An antibody Fv against a putative acetyltransferase from Nitrincola

A loop tyrosine stands out in this site on a putative acetyltransferase from Nitrincola: the antibody's CDR-H3 loop both rests against it and hydrogen-bonds to it. The structures described here, and the effect of every replacement, come from computational prediction rather than measurement.

Target sequence: MAGLPSVRRMVLQDLVSVVEIQAMCYTEVVLESIESLASKLAVSPETCFVACEGEKVVGYLLALPWTSSAPPELNRVNDQACKEPDCVYLHDLAVSPYARKTGAGQLLVRQFLTTSEEFGFSRATLTAVQGSQAYWQRYGFCPVTPSDTLKRKLASYGEEAVFMKYGD

Starting design: VH: EVQLVESGAEVKKPGASVKVSCKASGYGVEYALITWVRQAPGQGLEWMGWISLYDGETNYAQRLQGRVTMTTDTSTSTAYMELRSLRSDDTAVYYCAREQLLALGRNSVNDNPWGQGTLVTVSS VL: DIQMTQSPSSLSASVGDRVTITCRASQSISDNLNWYQQKPGKAPKLLISAGVILQSGVPSRFSGSGSGTDFTLTISSLQPDDFATYYCQQDDGDLSTFGQGTKLEIK

Structure prediction before any mutation:
């Protein structure tokens, strides 16, 4: 009965749950403020999703139109739309510890890829952290050899962060 | 850094019960899922079940249903595993471990710490 | 329960060899597979999660591949520190199972 999550678009009211899941999942790093998260949702509500078990939010994916040359700065309010976006950037993916084995993460990623293919850019990007490069490669993302400018922007994501692209 | 410290070794007779504790410390431990795994001498790993430190939700291996109970004390971030009606083939090292999380937007510490193991010996 | 069949049960290899260990699930587990290393008298150590994610501090000679039912752990150039027993674990859904283990010994 309970257990199979559904995926829907994120709404502003979900951000309390998103902040809570963020706090459950990320340790010993600076957490993104609710203001920063809200700014990303406001820019592109069509590319932000939650996974739900019934009415309970158990996972989230935040994404926004962006330039494929570099990620946005972490924990920055993004109240200005990217002037010439050419991709959808996957900013964050997290699943509550209470739902980690339900397939919610896979459902969120598949929804993101479906949406990015329909969005008119046919391109998605992300920053792989925690050694996840091979994980994203299985979805069709490929690593980008960073320029000096990109290396500087990746610094806030960690020493071994890898910028990745999906599509053309 | 998350750390798991288990209770000390125990010697039990067949038919008795044992209760092993696993105290968690560090960031985010109040939300942890604690998995229990045992290993008989010279044998492989056997998954026993898990418990949530947040709400006490449990799932047990089907072979252990009816004999195992996992509980929590949320005020001390401690998980407990009780195994009843002990038999000699329950002799094993009992480990607890913190489940990893699925969160890939930050370069967070996402360790899978294990307790040091608790030897439970069941002998007549 | 999902059955996990691990192959081989044991193998002997020399330093510098490429070693491959496989794990087969009785049904699809998507990418919900972990690989552990265990040395005698020690707790298991997680090497690979989600089929492919290399854990912090694990040497890059270790890699995972596969999805669905068939998964592989590869050590590209075996080192003395790699002689241990290796376990796969599925954790799809609420229940989990380990493979029976593969003992990797020095030749």
């Amino acid at each position: 009965m309970a257990g199979l999550p559904s995926v829907r678009r994120m709404v502003l009211q979900d951000l309390v749950s998103v902040v809570e899941i963020q706090a459950m999942c990320y340790t010993e790093v600076v957490l993104e403020s609710i203001e920063s998260l809200a700014s990303k949702l406001a820019v592109s509500p069509e590319t932000c999703f939650v996974a739900c078990e019934g009415e309970k939010v158990v996972g989230y994916l935040l994404a926004l139109p962006w330039t494929s040359s570099a990620p946005p700065e972490l924990n920055r309010v993004n109240d200005q739309a990217c002037k010439e976006p050419d991709c959808v950037y996957l900013h964050d993916l997290a699943v509550s510890p209470y739902a980690r084995k339900t397939g919610a993460g896979q459902l969120l990623v598949r929804q993101f890829l479906t949406t990015s293919e329909e969005f008119g850019f046919s391109r998605a990007t992300l920053t792989a952290v925690q050694g996840s490069q091979a994980y994203w490669q299985r979805y069709g993302f490929c690593p980008v050899t960073p320029s000096d400018t990109l290396k500087r922007k990746l610094a806030s994501y960690g020493e071994e962060a890898v910028f990745m692209k999906y599509g053309d | 850094e998350v750390q798991l410290v288990e209770s000390g070794a125990e010697v039990k007779k067949p038919g008795a019960s044992v209760k092993v504790s696993c105290k968690a410390s560090g960031y985010g431990v109040e939300y942890a899922l604690i998995t229990w795994v045992r290993q008989a001498p010279g044998q492989g790993l056997e998954w026993m079940g898990w418990i949530s430190l947040y709400d006490g939700e449990t799932n047990y291996a089907q072979r252990l249903q009816g004999r195992v109970t996992m509980t929590t004390d949320t005020s001390t971030s401690t998980a407990y595993m009780e195994l009843r009606s002990l038999r000699s083939d329950d002799t094993a090292v009992y480990y607890c471990a913190r489940e990893q999380l699925l969160a890939l937007g930050r370069n967070s510490v996402n360790d899978n710490p294990w307790g040091q193991g608790t030897l439970v010996t069941v002998s007549s | 329960d999902i059955q996990m069949t691990q192959s081989p049960s044991s193998l002997s290899a020399s330093v510098g060899d490429r070693v491959t260990i496989t794990c087969r699930a009785s049904q699809s587990i998507s990418d919900n597979l972990n690989w552990y290393q265990q040395k005698p008298g020690k707790a298991p150590k997680l090497l690979i999660s989600a089929g492919v994610i290399l854990q912090s501090g694990v040497p890059s000679r270790f890699s995972g591949s596969g999805s669905g039912t068939d998964f592989t752990l590869t050590i590209s150039s075996l080192q003395p520190d790699d002689f241990a027993t290796y376990y796969c674990q599925q954790d799809d859904g609420d229940l989990s199972t380990f493979g029976q283990g593969t003992k990797l010994e020095i030749k």

That tyrosine is target Y26. Numbering is sequential along each chain. Each step is compared with the parent, the best design so far.

Step 1 changes V to W at light-chain position 52, in CDR-L2, where valine lies against target A134, Y135 and R138. Is predicted binding preserved, improved or reduced?

Result: Preserved, and the parent stays. Tryptophan touches the same residues while contacts elsewhere come and go, suggesting room for extra bulk but no reward for it.

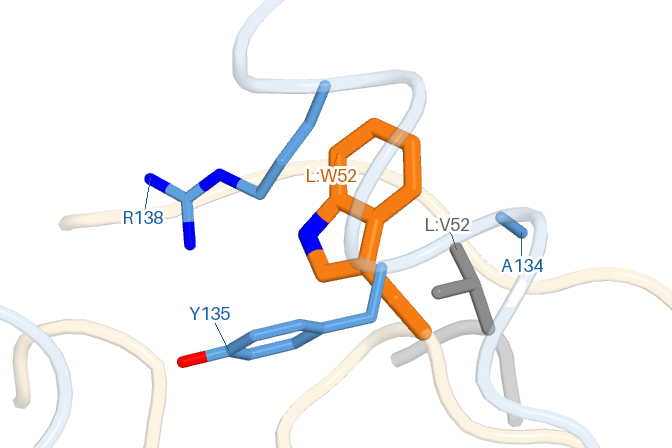
Light-chain V to W at position 52, with the old side chain gray, the new one orange, and target A134, Y135 and R138 blue. Only one of the repeated predictions is pictured each time, with dashes for its possible hydrogen bonds; the text counts only contacts that most of the models share.

Step 2 changes S to D at heavy-chain position 52, in CDR-H2, where serine touches target Y98. True or false: this costs some predicted binding.

Result: True, so serine stays. Aspartate still touches Y98, and the contacts do not explain the loss. A charge may be costly to shield from water beside an aromatic ring.

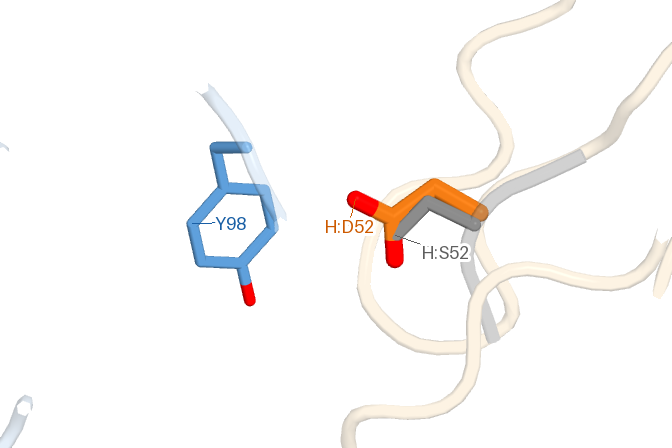
Heavy-chain S to D at position 52, beside target Y98.

Step 3 changes L to G at heavy-chain position 104, in CDR-H3. Leucine nestles against target S132, Y135 and W136, and its backbone hydrogen-bonds to Y26 and L93. Is the variant predicted to bind worse than the parent?

Result: Yes, far worse, and leucine stays. No reliable binding arrangement emerges. Glycine probably both empties a hydrophobic niche and loosens the backbone that makes those bonds.

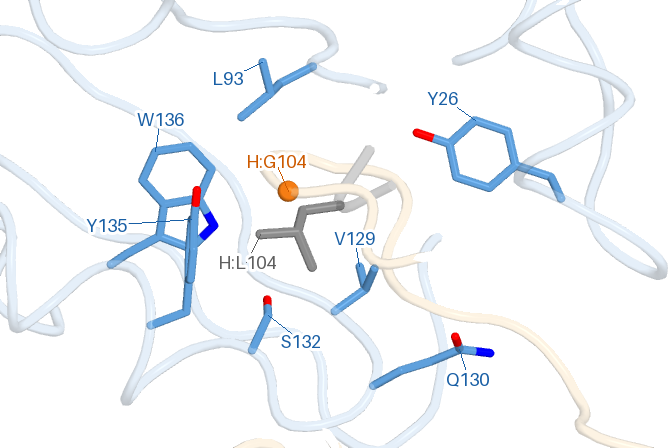
Heavy-chain L to G at position 104, among target Y26, L93, S132, Y135 and W136.

Step 4 changes R to F at heavy-chain position 106, in CDR-H3. Arginine forms salt bridges with target E32 and D92, touches Y26, V29 and L74, and bonds through its backbone to Q130. What does this do to predicted affinity?

Result: It leaves it about unchanged, and arginine stays. Phenylalanine keeps the backbone bond and lies against target Y26, L74, H91 and D92. In this parent, aromatic packing may offset the lost salt bridges.

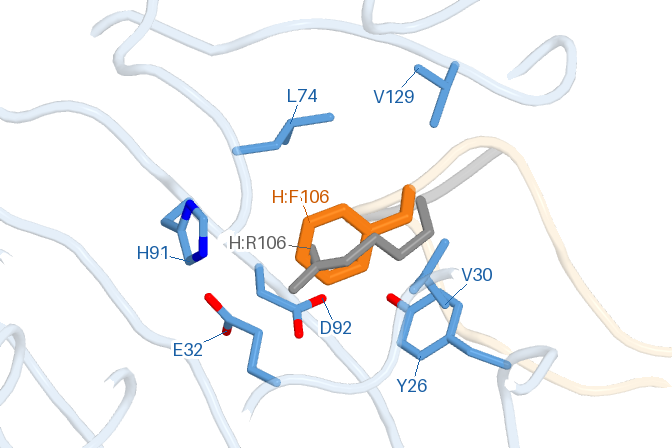
Heavy-chain R to F at position 106, near target Y26, E32, L74, H91 and D92.

Step 5 changes Y to N at heavy-chain position 27, in CDR-H1, where tyrosine rests on target T27 and E28. True or false: predicted binding changes very little.

Result: True, and the parent stays. Asparagine touches only T27, and heavy-chain V109 loses its backbone hydrogen bond to that residue. The ring seems to contribute little.

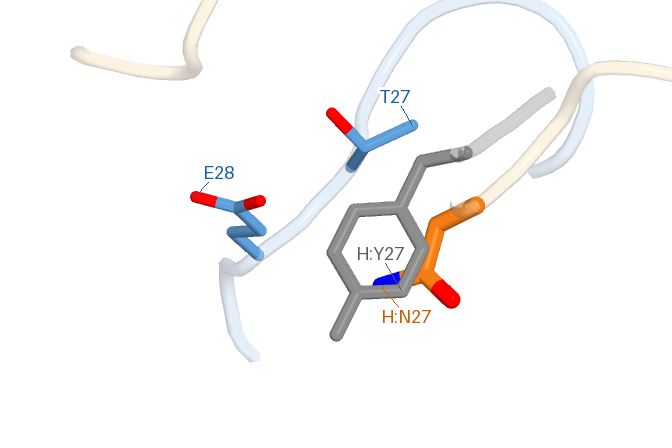
Heavy-chain Y to N at position 27, beside target T27 and E28.

Step 6 changes N to P at heavy-chain position 110, in CDR-H3, where asparagine hydrogen-bonds to target Q130. Claim: the variant is a better predicted binder than the parent. Agree or disagree?

Result: Agree, and it becomes the parent. Proline only grazes target C25, and heavy-chain A103 and R106 also lose their bonds to Q130. However, heavy-chain W50 now meets target Y98, and heavy-chain L102 meets Y135. Proline restricts the backbone, so the gain may come from loop shape.

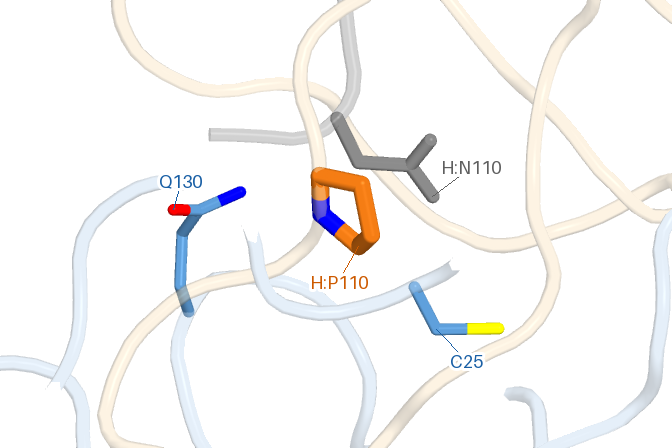
Heavy-chain N to P at position 110, with target C25 and Q130.

Step 7 changes N to R at heavy-chain position 107, in CDR-H3, where asparagine now sits against target L74 and Y157. Is predicted binding preserved, improved or reduced?

Result: Greatly reduced, so asparagine stays. The variant cannot be placed on the target with confidence. A long, charged side chain may not fit where the small, neutral amide does.

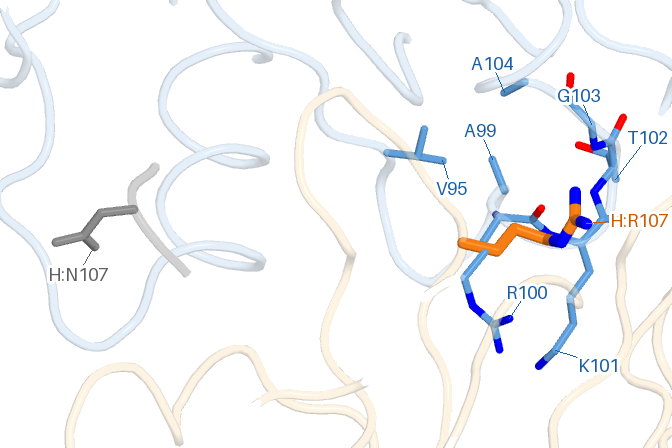
Heavy-chain N to R at position 107, laid onto the parent's pose, with target V95, R100 and K101.

Step 8 changes S to E at heavy-chain position 108, in CDR-H3, where serine now just brushes target V129 and Q130. True or false: this costs some predicted binding.

Result: False; predicted binding is retained, and the parent stays. Glutamate only skims V129, so its charge probably remains in water, doing little either way.

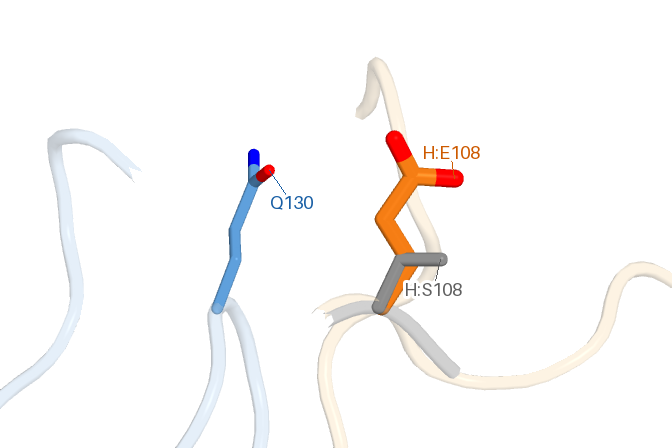
Heavy-chain S to E at position 108, near target Q130.

Step 9 changes A to P at light-chain position 50, in CDR-L2. Alanine touches target Y135, and its backbone hydrogen-bonds to R138. Is the variant expected to bind worse than the parent?

Result: Yes, and alanine stays. Proline makes no consistent contact with the target. Its ring may bend the loop away from the helix carrying Y135 and R138.

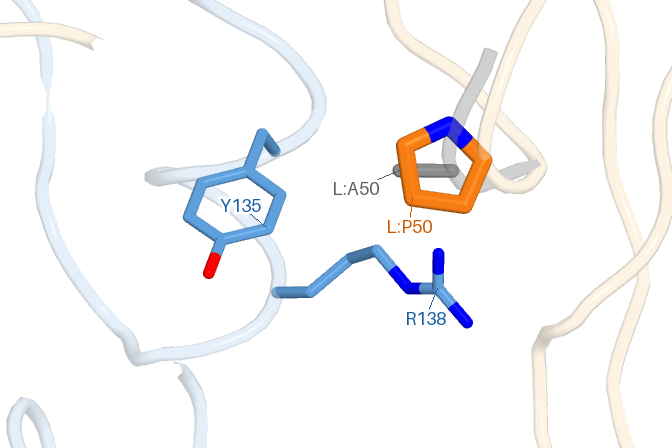
Light-chain A to P at position 50, with target Y135 and R138.

Step 10 changes D to N at light-chain position 91, in CDR-L3, where aspartate forms a salt bridge with target R100. What happens to predicted affinity?

Result: It falls sharply, and aspartate stays. No dependable model of the complex emerges. Asparagine is similar in size but neutral, which points to the negative charge as the important feature.

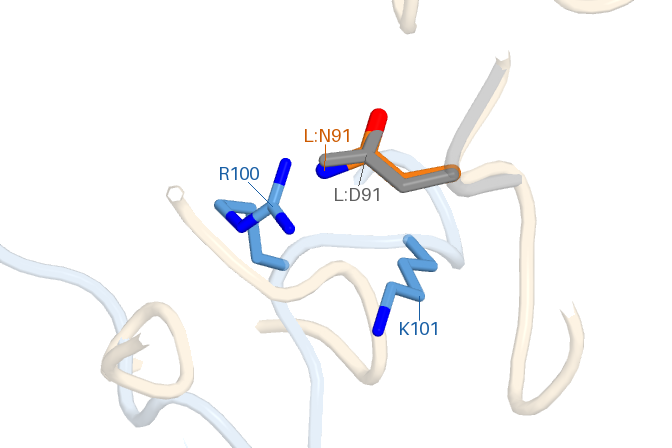
Light-chain D to N at position 91, laid onto the parent's pose, with target R100 and K101.

Step 11 changes L to Y at heavy-chain position 101, in CDR-H3, where leucine presses against target C25 and P97. True or false: predicted binding changes very little.

Result: False; it deteriorates, and leucine stays. Tyrosine keeps those partners, but heavy-chain A103 loses contact with target A94. The larger ring may nudge the loop out of place.

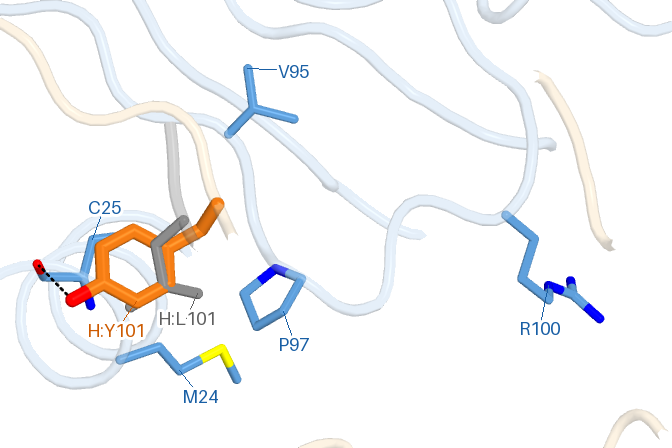
Heavy-chain L to Y at position 101, among target M24, C25, V95 and P97.

Step 12 changes D to Y at light-chain position 92, in CDR-L3, where aspartate scarcely reaches target K101. Claim: the variant is a better predicted binder than the parent. Agree or disagree?

Result: Agree, and it becomes the parent. Tyrosine also only grazes K101, so direct contacts do not explain the gain. Heavy-chain D111 no longer sits near the like-charged target E28, but that also happens in steps 8 and 11 without benefit.

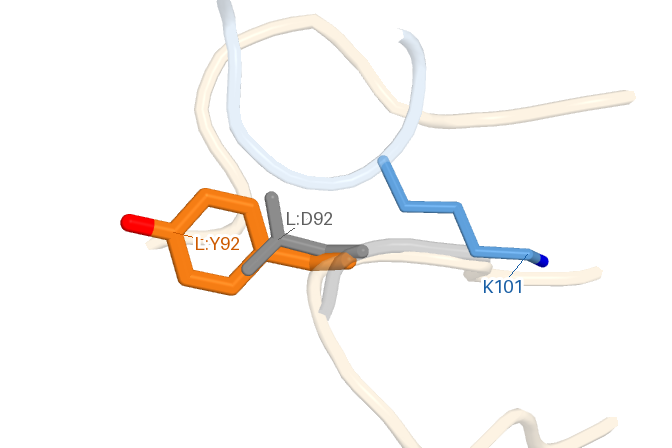
Light-chain D to Y at position 92, beside target K101.

Step 13 changes R to F at heavy-chain position 106 in this parent, where arginine forms salt bridges with target E32 and D92, hydrogen-bonds to Q22 and leans on Y26. Is predicted binding preserved, improved or reduced?

Result: Greatly reduced, so arginine stays. Phenylalanine moves to target L93, Y135 and W136, the patch heavy-chain L104 occupies in the parent. The replacements adopted since step 4 may rule out the packing that compensates there. Tolerance in one parent need not transfer to another.

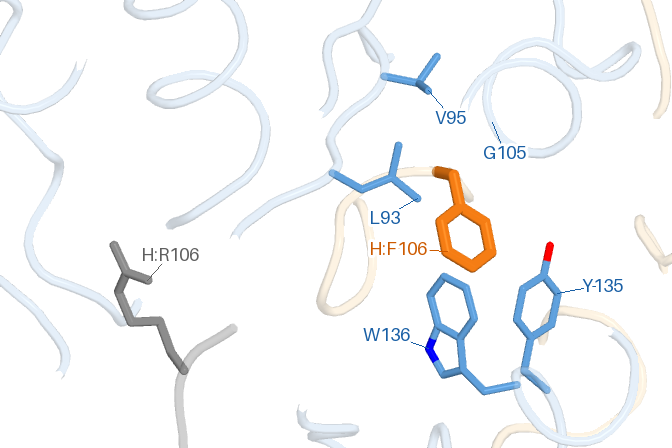
Heavy-chain R to F at position 106, with the parent laid onto the new pose, near target L93, Y135 and W136.

Step 14 changes N to R at heavy-chain position 107, where this parent's asparagine touches target Y157. True or false: this costs some predicted binding.

Result: True, a great deal, and asparagine stays. As in step 7, no trustworthy placement emerges, supporting the inference that arginine's size or charge is unsuitable here.

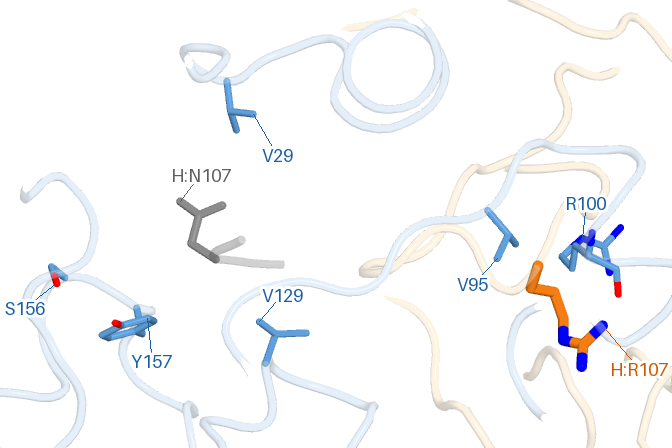
Heavy-chain N to R at position 107, laid onto the parent's pose, with target V129, S156 and Y157.

Step 15 changes I to V at light-chain position 53, in CDR-L2, where isoleucine rests on target Y135. Is the variant predicted to bind worse than the parent?

Result: Yes, and isoleucine stays. Valine still touches Y135 but, being a carbon smaller, may cover the ring less well.

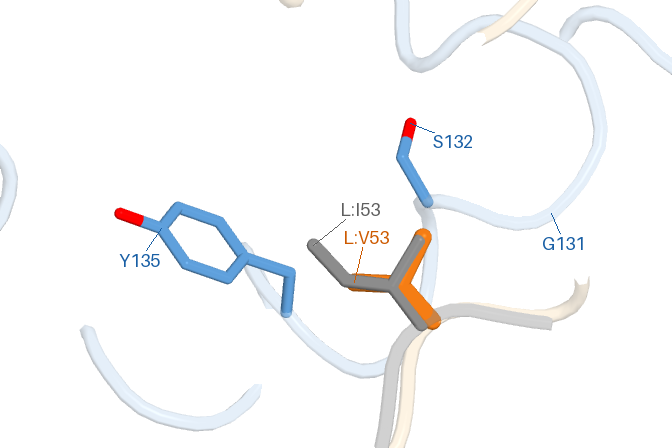
Light-chain I to V at position 53, near target G131, S132 and Y135.

The best design carries N to P at heavy-chain position 110 and D to Y at light-chain position 92. It is predicted to bind far better than the start, with a confidently modelled interface.

Final design: VH: EVQLVESGAEVKKPGASVKVSCKASGYGVEYALITWVRQAPGQGLEWMGWISLYDGETNYAQRLQGRVTMTTDTSTSTAYMELRSLRSDDTAVYYCAREQLLALGRNSVPDNPWGQGTLVTVSS VL: DIQMTQSPSSLSASVGDRVTITCRASQSISDNLNWYQQKPGKAPKLLISAGVILQSGVPSRFSGSGSGTDFTLTISSLQPDDFATYYCQQDYGDLSTFGQGTKLEIK

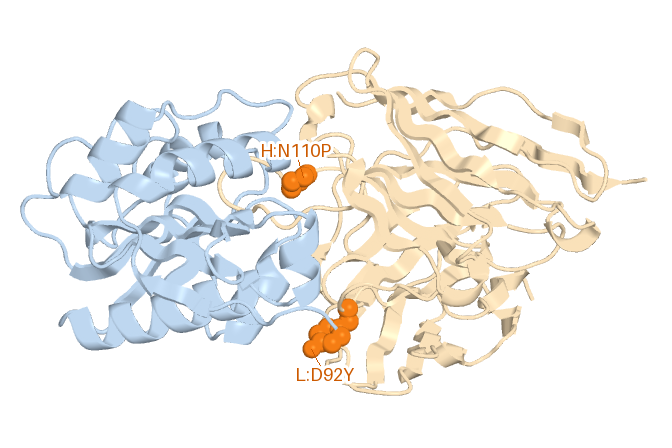
The whole final complex, with the target pale blue, the binder pale orange and side chains that differ from the start as orange spheres.

The predictions favor an interface built around CDR-H3. On the heavy chain, that means leucine at 101 against target C25 and P97, leucine at 104 against Y135 and W136, arginine at 106 reaching Y26, E32 and D92, asparagine at 107, and proline at 110, probably for loop shape. On the light chain, they favor alanine at 50 and isoleucine at 53 along the target's Y135 helix, a negative charge at 91 facing target R100, and tyrosine over aspartate at 92.

Heavy-chain positions 27 and 108 and light-chain position 52 tolerate the replacements tried. The predictions disfavor heavy-chain aspartate at 52, tyrosine at 101, glycine at 104, arginine at 107 and, in the final design, phenylalanine at 106. On the light chain, they argue against proline at 50, a smaller side chain at 53 and removing the charge at 91.